Side-chain changes in a minibinder against the small subunit of bacterial acetolactate synthase

The binder covers a surface of the acetolactate synthase small subunit made of an exposed β-strand edge, a helix beside it and a second helix near the C-terminus. All binding outcomes and structures described here come from computation, and none has been measured.

Target sequence: MSPTLHENLRPNKAIIRDAKRPVLRLLVRNHPGVMSHVCGLFARRAFNMEAILCLPVEDGEKSVILLLVDEDERLEQVIRQLEKLEDVLDITQEEDGHEAFEAMAEYLAAR

Starting binder, 66 residues: EIYEIEGAEVYEENENGYRILFVDFDDGRKMAASIDNPNVFMGLSKNGKLSAEQILLVLELVKKAQ

In silico complex, binder last:
């Protein structure tokens, strides 16, 4: 029995590792409504996202939101709009963020 | 504990002392959130697309579980 053959139950890592799907890293204040505001912005524009991960940092006063998004010509506009949200402190494109989504995908698939 | 809502199964597990709400949508999307801190959140779709409305639904479920 080959473990690689039975890994078909895992999420497709090729989709997650697609370099044409940028990862946005948002540093935000850890306020209860920040996730709703960020997600609402994407929903109102019908901007697809592939995955989301939010975790607290810096003693829990701030959180990092990683967004795996579609390659889309509107991305720069969306970033500028995200920057206007009160609780969004910084936004960068994260070159190495795909590894976090791979770990997340394995965690969720095991459930 | 497993229960159903429209279009999803919802269950809570204790992970290393944290209460985690898992939501498995009928369309293959999966999400998890910490009930103790709603900004601990993850969501992934097998088809590569997430519904922002489903994310907002999970955030409301977390509020109710608190």
């Amino acid at each position: 029995m080959s473990p690689t053959l039975h890994e078909n139950l895992r999420p497709n890592k090729a989709i997650i590792r697609d370099a044409k799907r940028p990862v946005l890293r948002l540093l935000v204040r850890n306020h209860p409504g920040v996730m709703s505001h960020v997600c609402g912005l994407f929903a109102r524009r019908a901007f697809n996202m592939e995955a989301i991960l939010c975790l607290p940092v810096e003693d829990g006063e701030k959180s990092v939101i990683l967004l795996l998004v579609d390659e889309d010509e509107r991305l720069e506009q969306v970033i500028r709009q995200l920057e206007k949200l009160e609780d969004v402190l910084d936004i960068t494109q994260e070159e190495d963020g795909h590894e976090a989504f791979e770990a997340m995908a394995e965690y969720l698939a095991a459930r | 504990e497993i229960y159903e809502i429209e279009g999803a199964e919802v269950y809570e597990e204790n992970e290393n002392g944290y209460r985690i709400l898992f939501v498995d949508f009928d369309d293959g999307r999966k999400m998890a959130a910490s009930i103790d801190n709603p900004n601990v959140f993850m969501g992934l779709s097998k088809n590569g697309k997430l519904s922002a409305e489903q994310i907002l639904l999970v955030l409301e479920l977390v509020k109710k579980a608190q």

The binder's fourth strand pairs with the target's edge, with backbone hydrogen bonds from binder Phe41 and Gly43 to target Cys54 and Ile52. On one side, the binder's helix lies against target Met35, Ser36, Cys39 and Ala43. On the other, its sheet meets target Met104, Ala105, Tyr107, Leu108 and Arg111. Each step changes one binder residue in the working design, meaning the best design so far, and is compared with that design.

1. Isoleucine 55, a helix residue resting against target Cys39 and Met49, is changed to tryptophan. The variant underperforms the working design in silico by a wide margin. No reliable bound pose emerges, probably because the indole is too large for the space between the helix and the target.

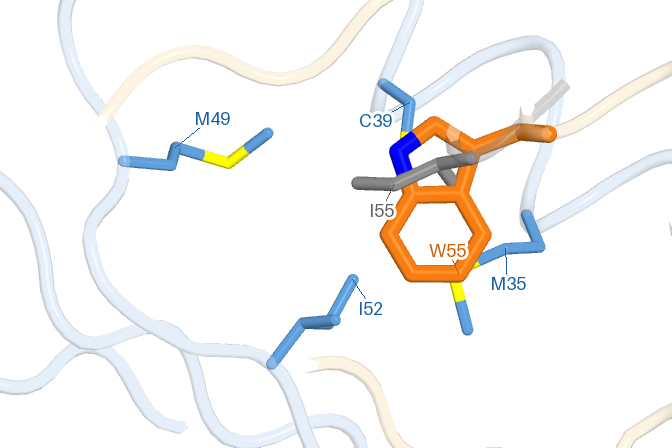
Isoleucine 55 to tryptophan, with the old side chain in gray, the new one in orange, and target Met35, Cys39, Met49 and Ile52 in blue. Throughout, dashed lines are the polar contacts of just the one model drawn; only those that persist from model to model count as bonds in the text.

2. Phenylalanine 41, whose ring touches target Met35 and Ile52 from the pairing strand, is changed to methionine. In silico, this design underperforms. Its placement on the target is uncertain, which suggests that a flexible chain cannot stand in for the flat, rigid ring.

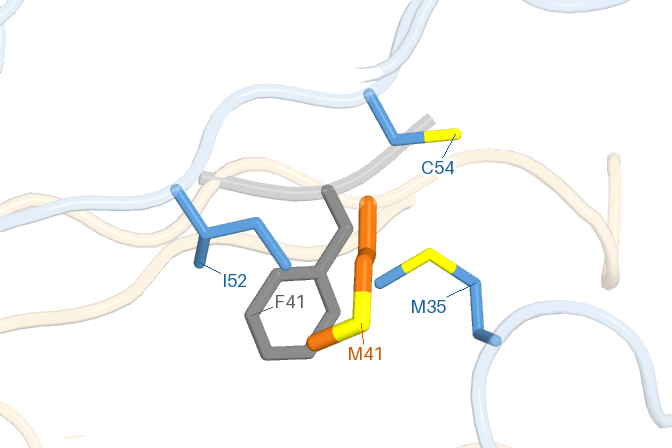
Phenylalanine 41 to methionine, with target Met35, Ile52 and Cys54.

3. Lysine 49 is changed to leucine. This loop lysine touches target Asn48 and forms salt bridges with target Glu50 and Asp70, but also lies near the like charge of target Arg21. Computed performance stays about level, and the change is not kept. Leucine retains only the Asn48 contact, while binder Phe22 gains target Leu108. The salt bridges may be worth little, or relief of the repulsion may offset their loss.

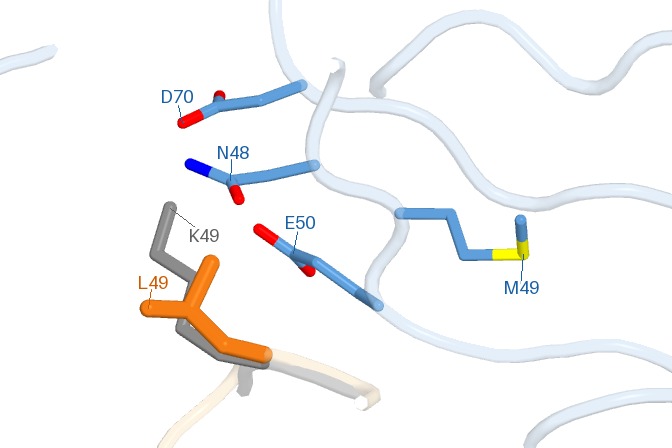
Lysine 49 to leucine, with target Asn48, Glu50 and Asp70.

4. Isoleucine 55, in contact with target Cys39 and Met49, is changed to valine. The variant roughly matches the working design in silico, and isoleucine stays. Valine reaches Cys39 but not Met49, and binder Lys49 loses its salt bridge to target Glu50. A smaller branched side chain appears tolerable in this background.

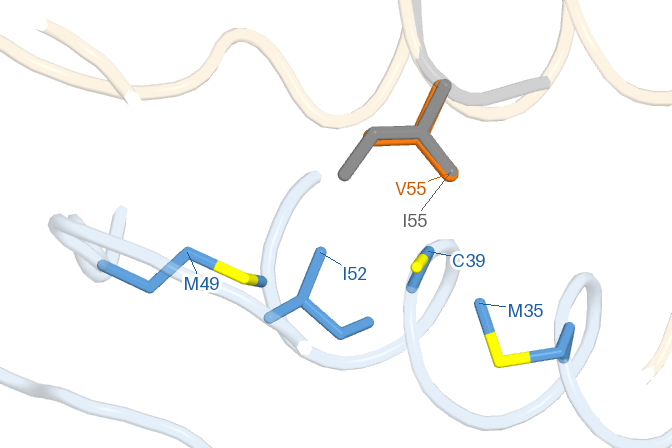
Isoleucine 55 to valine, with target Met35, Cys39, Met49 and Ile52.

5. Glutamate 15 in the first strand, which hydrogen-bonds to target Tyr107 and forms a salt bridge with target Arg111, is changed to tyrosine. The result underperforms severely in silico. The complex cannot be modelled with confidence; a likely cause is the exchange of a complementary charge for a bulky neutral ring.

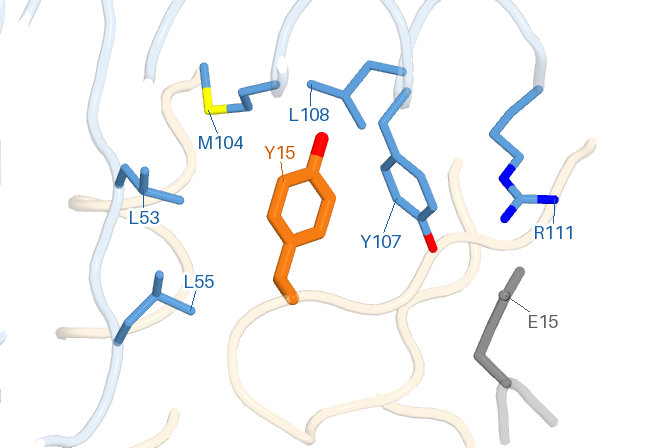
Glutamate 15 to tyrosine, overlaid on the earlier design's pose, with target Tyr107, Leu108 and Arg111.

6. Leucine 44, which meets target Met104 and Ala105 from the pairing strand, is changed to isoleucine. This variant strongly outperforms the working design in silico and replaces it. Isoleucine keeps those contacts and adds target Ala51. Binder Phe22 gains target Leu108, while binder Lys49 loses its salt bridge to target Glu50 and binder Leu50 leaves target Ile52. A β-branched residue favors strand geometry, so it may steady the pairing as well as fit the surface better.

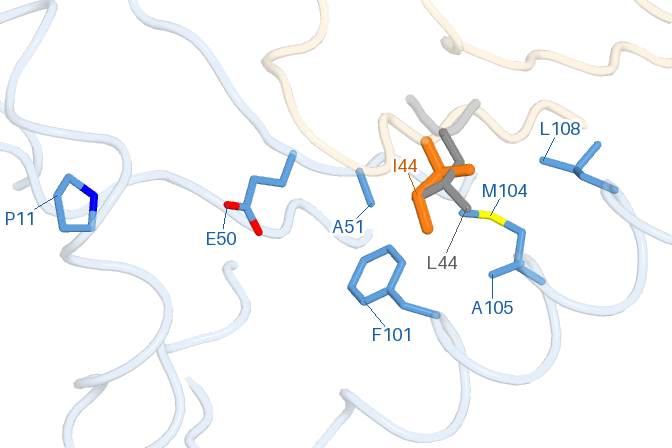
Leucine 44 to isoleucine, with target Ala51, Met104 and Ala105.

7. Lysine 30, lying against target Leu108 from the third strand, is changed to arginine. In silico it underperforms heavily. Arginine touches target Arg111 and hydrogen-bonds to the backbone of Leu108 and Arg111. Contacts also shift along the pairing strand: binder Asn39 trades target His31 for Cys54 and Leu55, and binder Met42 loses target Leu53. The new bonds may come at the cost of the central fit.

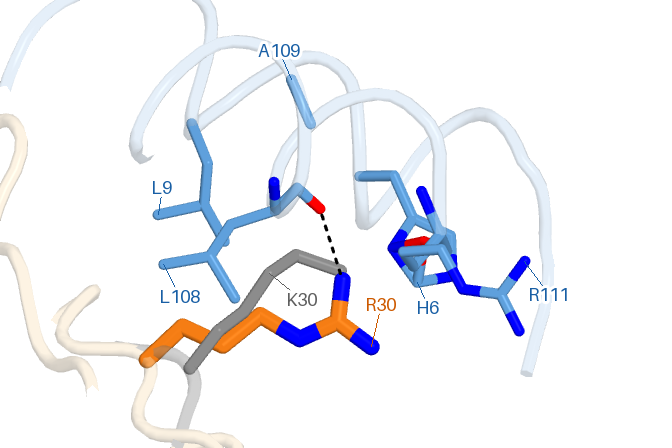
Lysine 30 to arginine, with target Leu108, Ala109 and Arg111.

8. Lysine 64, near the end of the helix and without lasting target contact, is changed to arginine. The design underperforms by a large margin in silico. Arginine also stays clear of the target, while binder Ile44 gains target Ile15 and binder Leu50 regains target Ile52. These contacts do not explain the drop.

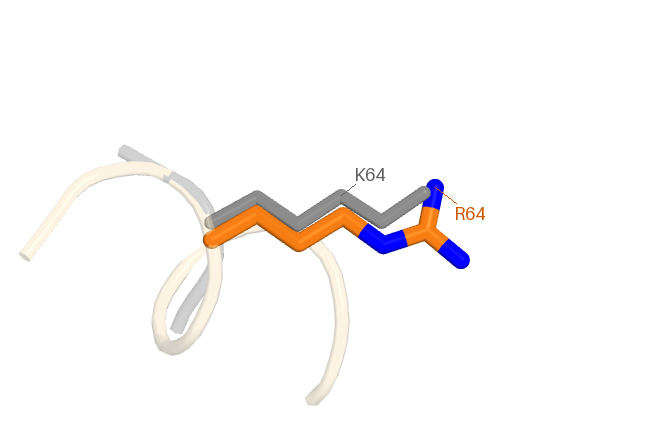
Lysine 64 to arginine, with no target residue near enough to show.

9. Isoleucine 2, in a loop with no stable target contact, is changed to arginine. This change underperforms in silico. The arginine finds no partner on the target; binder Leu50 regains target Ile52, and binder Lys49 no longer rests against target Asp70. The cause is unclear from the interface and could lie within the binder's own fold.

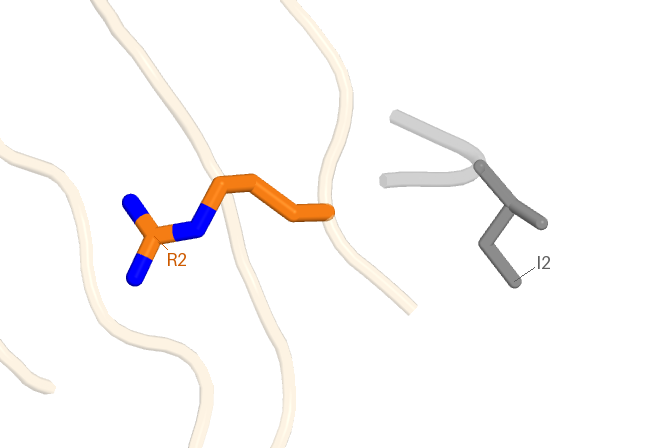
Isoleucine 2 to arginine, with the old binder overlaid on the new pose and no target residue in range.

10. Isoleucine 55, still touching target Cys39 and Met49, is again changed to valine, now alongside binder Ile44. In silico, the variant underperforms the working design. Valine again loses Met49, while binder Leu50 regains target Ile52. Comparison with step 4 suggests that the cost of the smaller side chain depends on the surrounding sequence.

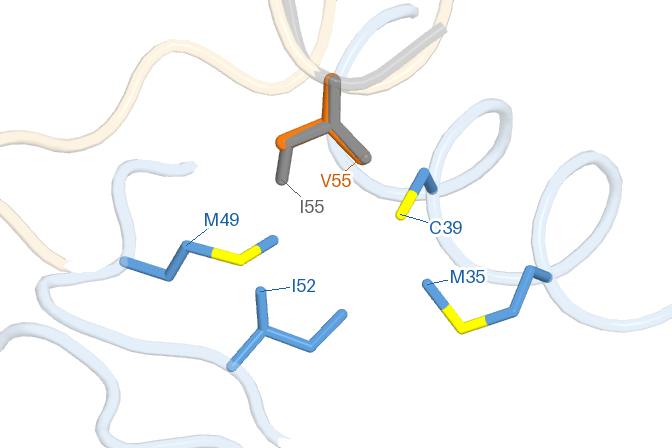
Isoleucine 55 to valine, shown among target Met35, Cys39, Met49 and Ile52.

11. Asparagine 37, a loop residue that only grazes target Asn30, is changed to serine. The two designs perform about equally in silico, so asparagine remains. Serine makes no persistent contact, and binder Asn39 picks up target Met35. The original contact probably contributes little.

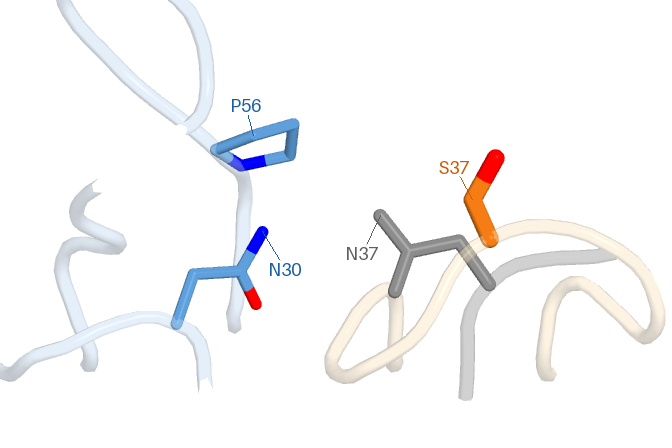
Asparagine 37 to serine, with target Asn30 and Pro56.

12. Arginine 29, a third-strand residue with no sustained target contact, is changed to glutamine. The variant outperforms in silico by a wide margin and becomes the working design. Glutamine does not engage the target either. Binder Leu50 regains target Ile52, binder Glu15 stops resting on target Tyr107, and binder Lys49 parts from target Asp70. These shifts do not account for the gain, although removing a positive charge might benefit the binder's fold or overall electrostatics.

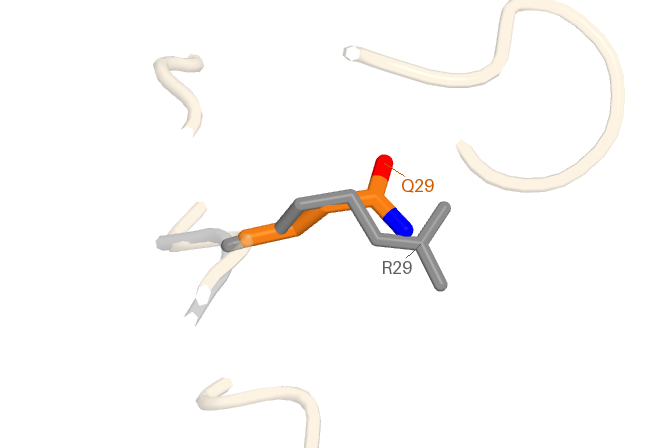
Arginine 29 to glutamine, with no target residue close enough to draw.

13. Lysine 30, which now both touches target Leu108 and hydrogen-bonds to its backbone, is changed to arginine in the new background. It underperforms in silico. Arginine keeps the contact but not the hydrogen bond; binder Glu53 loses target Ala43, and binder Ala52 gains target Cys39. Together with step 7, this suggests that the broader guanidinium group suits the site less well, whether or not it finds hydrogen bonds.

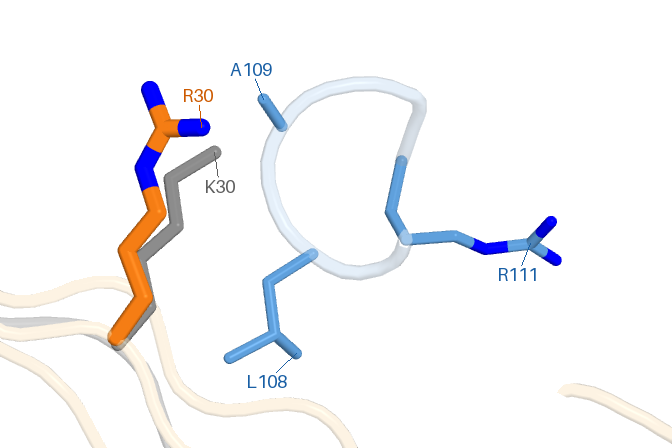
Lysine 30 to arginine, beside target Leu108, Ala109 and Arg111.

14. Tyrosine 11, which brushes target Arg111 from the first strand, is changed to tryptophan. The resulting design underperforms in silico. Tryptophan lies more fully against Arg111, but in the binder's helix Ala52 trades target Phe42 for Cys39, Glu53 loses target Ala43 and Ile55 loses target Ile52. A gain at one edge may unsettle the other.

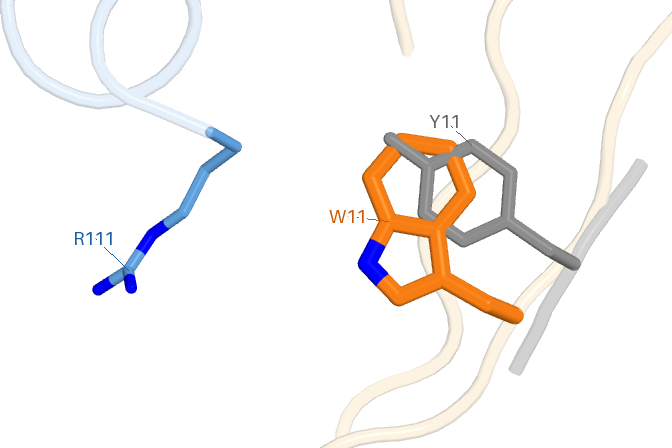
Tyrosine 11 to tryptophan, with target Arg111.

15. Methionine 42, nestled among target Leu53, Met104, Tyr107 and Leu108, is changed to phenylalanine. In silico, the variant underperforms. The ring exchanges Tyr107 for target Ala105, and binder Ile44 loses target Met104. Flexible methionine probably follows this hydrophobic pocket better than a rigid ring does.

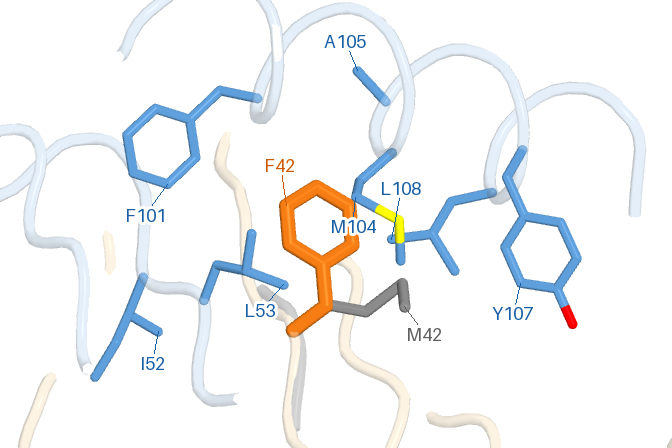
Methionine 42 to phenylalanine, with target Leu53, Met104, Ala105, Tyr107 and Leu108.

16. Glycine 43, whose backbone pairs with target Ile52, is changed to valine. The design greatly underperforms in silico. No dependable pose is found, plausibly because the added side chain crowds the place where the strands meet.

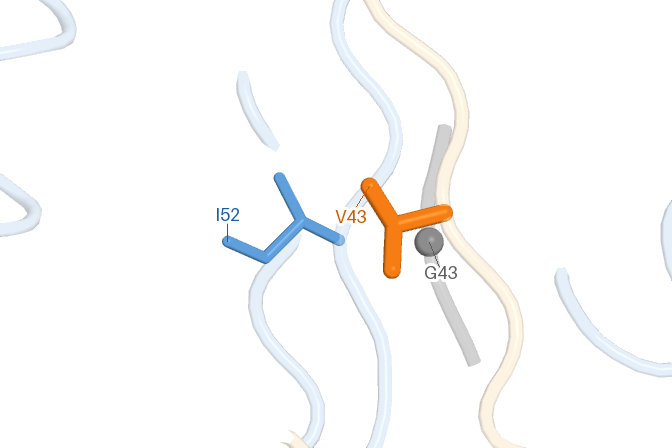
Glycine 43 to valine, with target Ile52.

17. Tyrosine 18, in the second strand and without a regular partner on the target, is changed to arginine. The variant underperforms the working design in silico. Arginine likewise makes no lasting contact, while binder Glu15 regains target Tyr107 and binder Glu53 loses target Ala43. The interface offers no clear explanation; the tyrosine may help support the binder's fold.

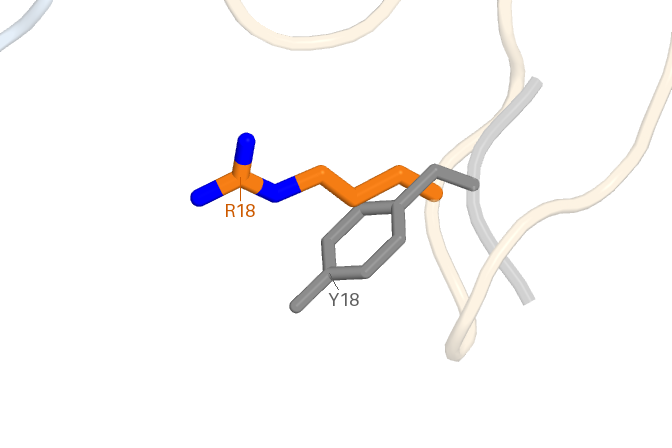
Tyrosine 18 to arginine, with no target residue within drawing range.

18. Leucine 56, a helix residue set against target Ser36 and Cys39, is changed to glutamine. In silico this underperforms. Glutamine hydrogen-bonds to Ser36 but gives up leucine's packing, and binder Asn39 loses its hydrogen bonds to target Asn30 and His31. The new polar bond seems not to repay the lost nonpolar contact.

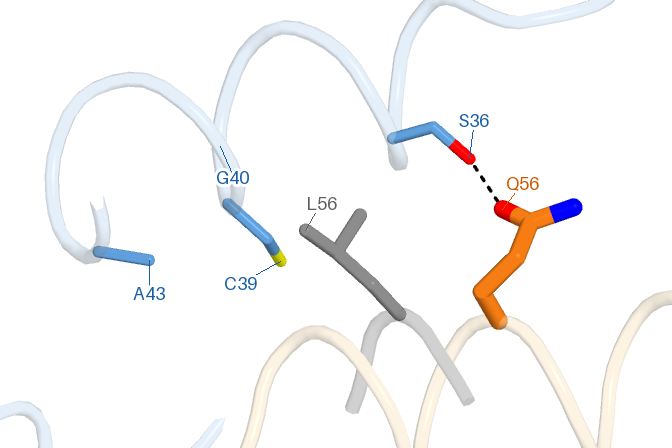
Leucine 56 to glutamine, with target Ser36, Cys39, Gly40 and Ala43.

19. Phenylalanine 41, touching target Met35 and Ile52 and backbone-paired with target Cys54, is changed to tyrosine. The variant underperforms sharply in silico. The backbone bond and the Met35 contact survive, but the ring now meets Cys54 instead of Ile52. The hydroxyl is probably hard to accommodate in this nonpolar site, which, given step 2, appears selective for both shape and polarity.

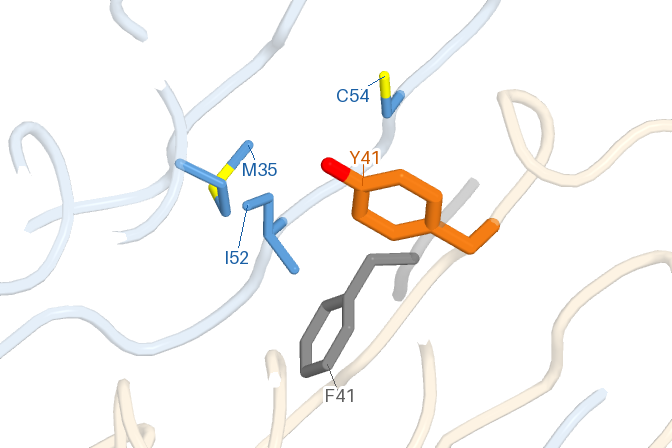
Phenylalanine 41 to tyrosine, with target Met35, Ile52 and Cys54.

The best design overall is that of step 12, which carries leucine 44 to isoleucine and arginine 29 to glutamine. It far outperforms the starting binder in silico, and its interface is predicted with confidence.

Final binder: EIYEIEGAEVYEENENGYRILFVDFDDGQKMAASIDNPNVFMGISKNGKLSAEQILLVLELVKKAQ

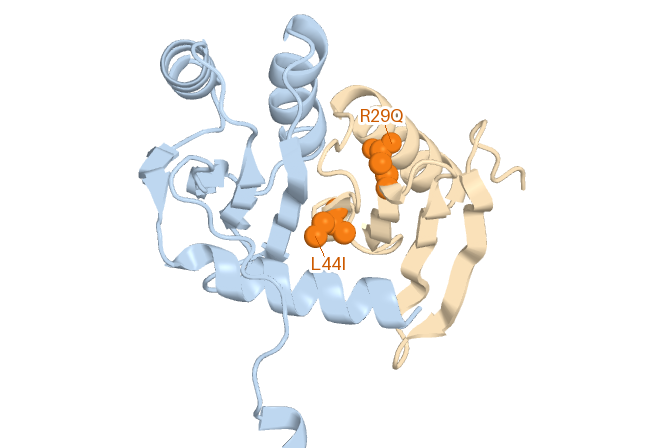
The final complex, with the target in pale blue, the binder in pale orange and the side chains that differ from the start as orange spheres.

The predictions favor a binder that extends the target's sheet, with binder Phe41, Gly43, Ser45 and Leu50 bonded backbone to backbone with target Cys54, Ile52, Glu50 and Met49. Along this strand they prefer a nonpolar aromatic ring at position 41, flexible methionine at 42, glycine at 43 and β-branched isoleucine at 44. On the binder's helix, they favor medium aliphatic residues, Ile55 and Leu56, around target Cys39. Near the target's C-terminus, the favored design sets binder Glu13 and Glu15 against target Arg111, and binder Phe22 and Lys30 against target Leu108. Binder positions 37 and 49 tolerate the substitutions tried.

The predictions disfavor added bulk at binder positions 11, 42, 43 and 55, polar groups at 41 and 56, tyrosine in place of the acid at 15, and arginine at 30. An extra contact or hydrogen bond is no guarantee of better predicted binding. Positions away from the interface also matter: glutamine is preferred to arginine at 29, and introducing arginine at 2, 18 or 64 lowers computed performance, for reasons the contacts do not reveal.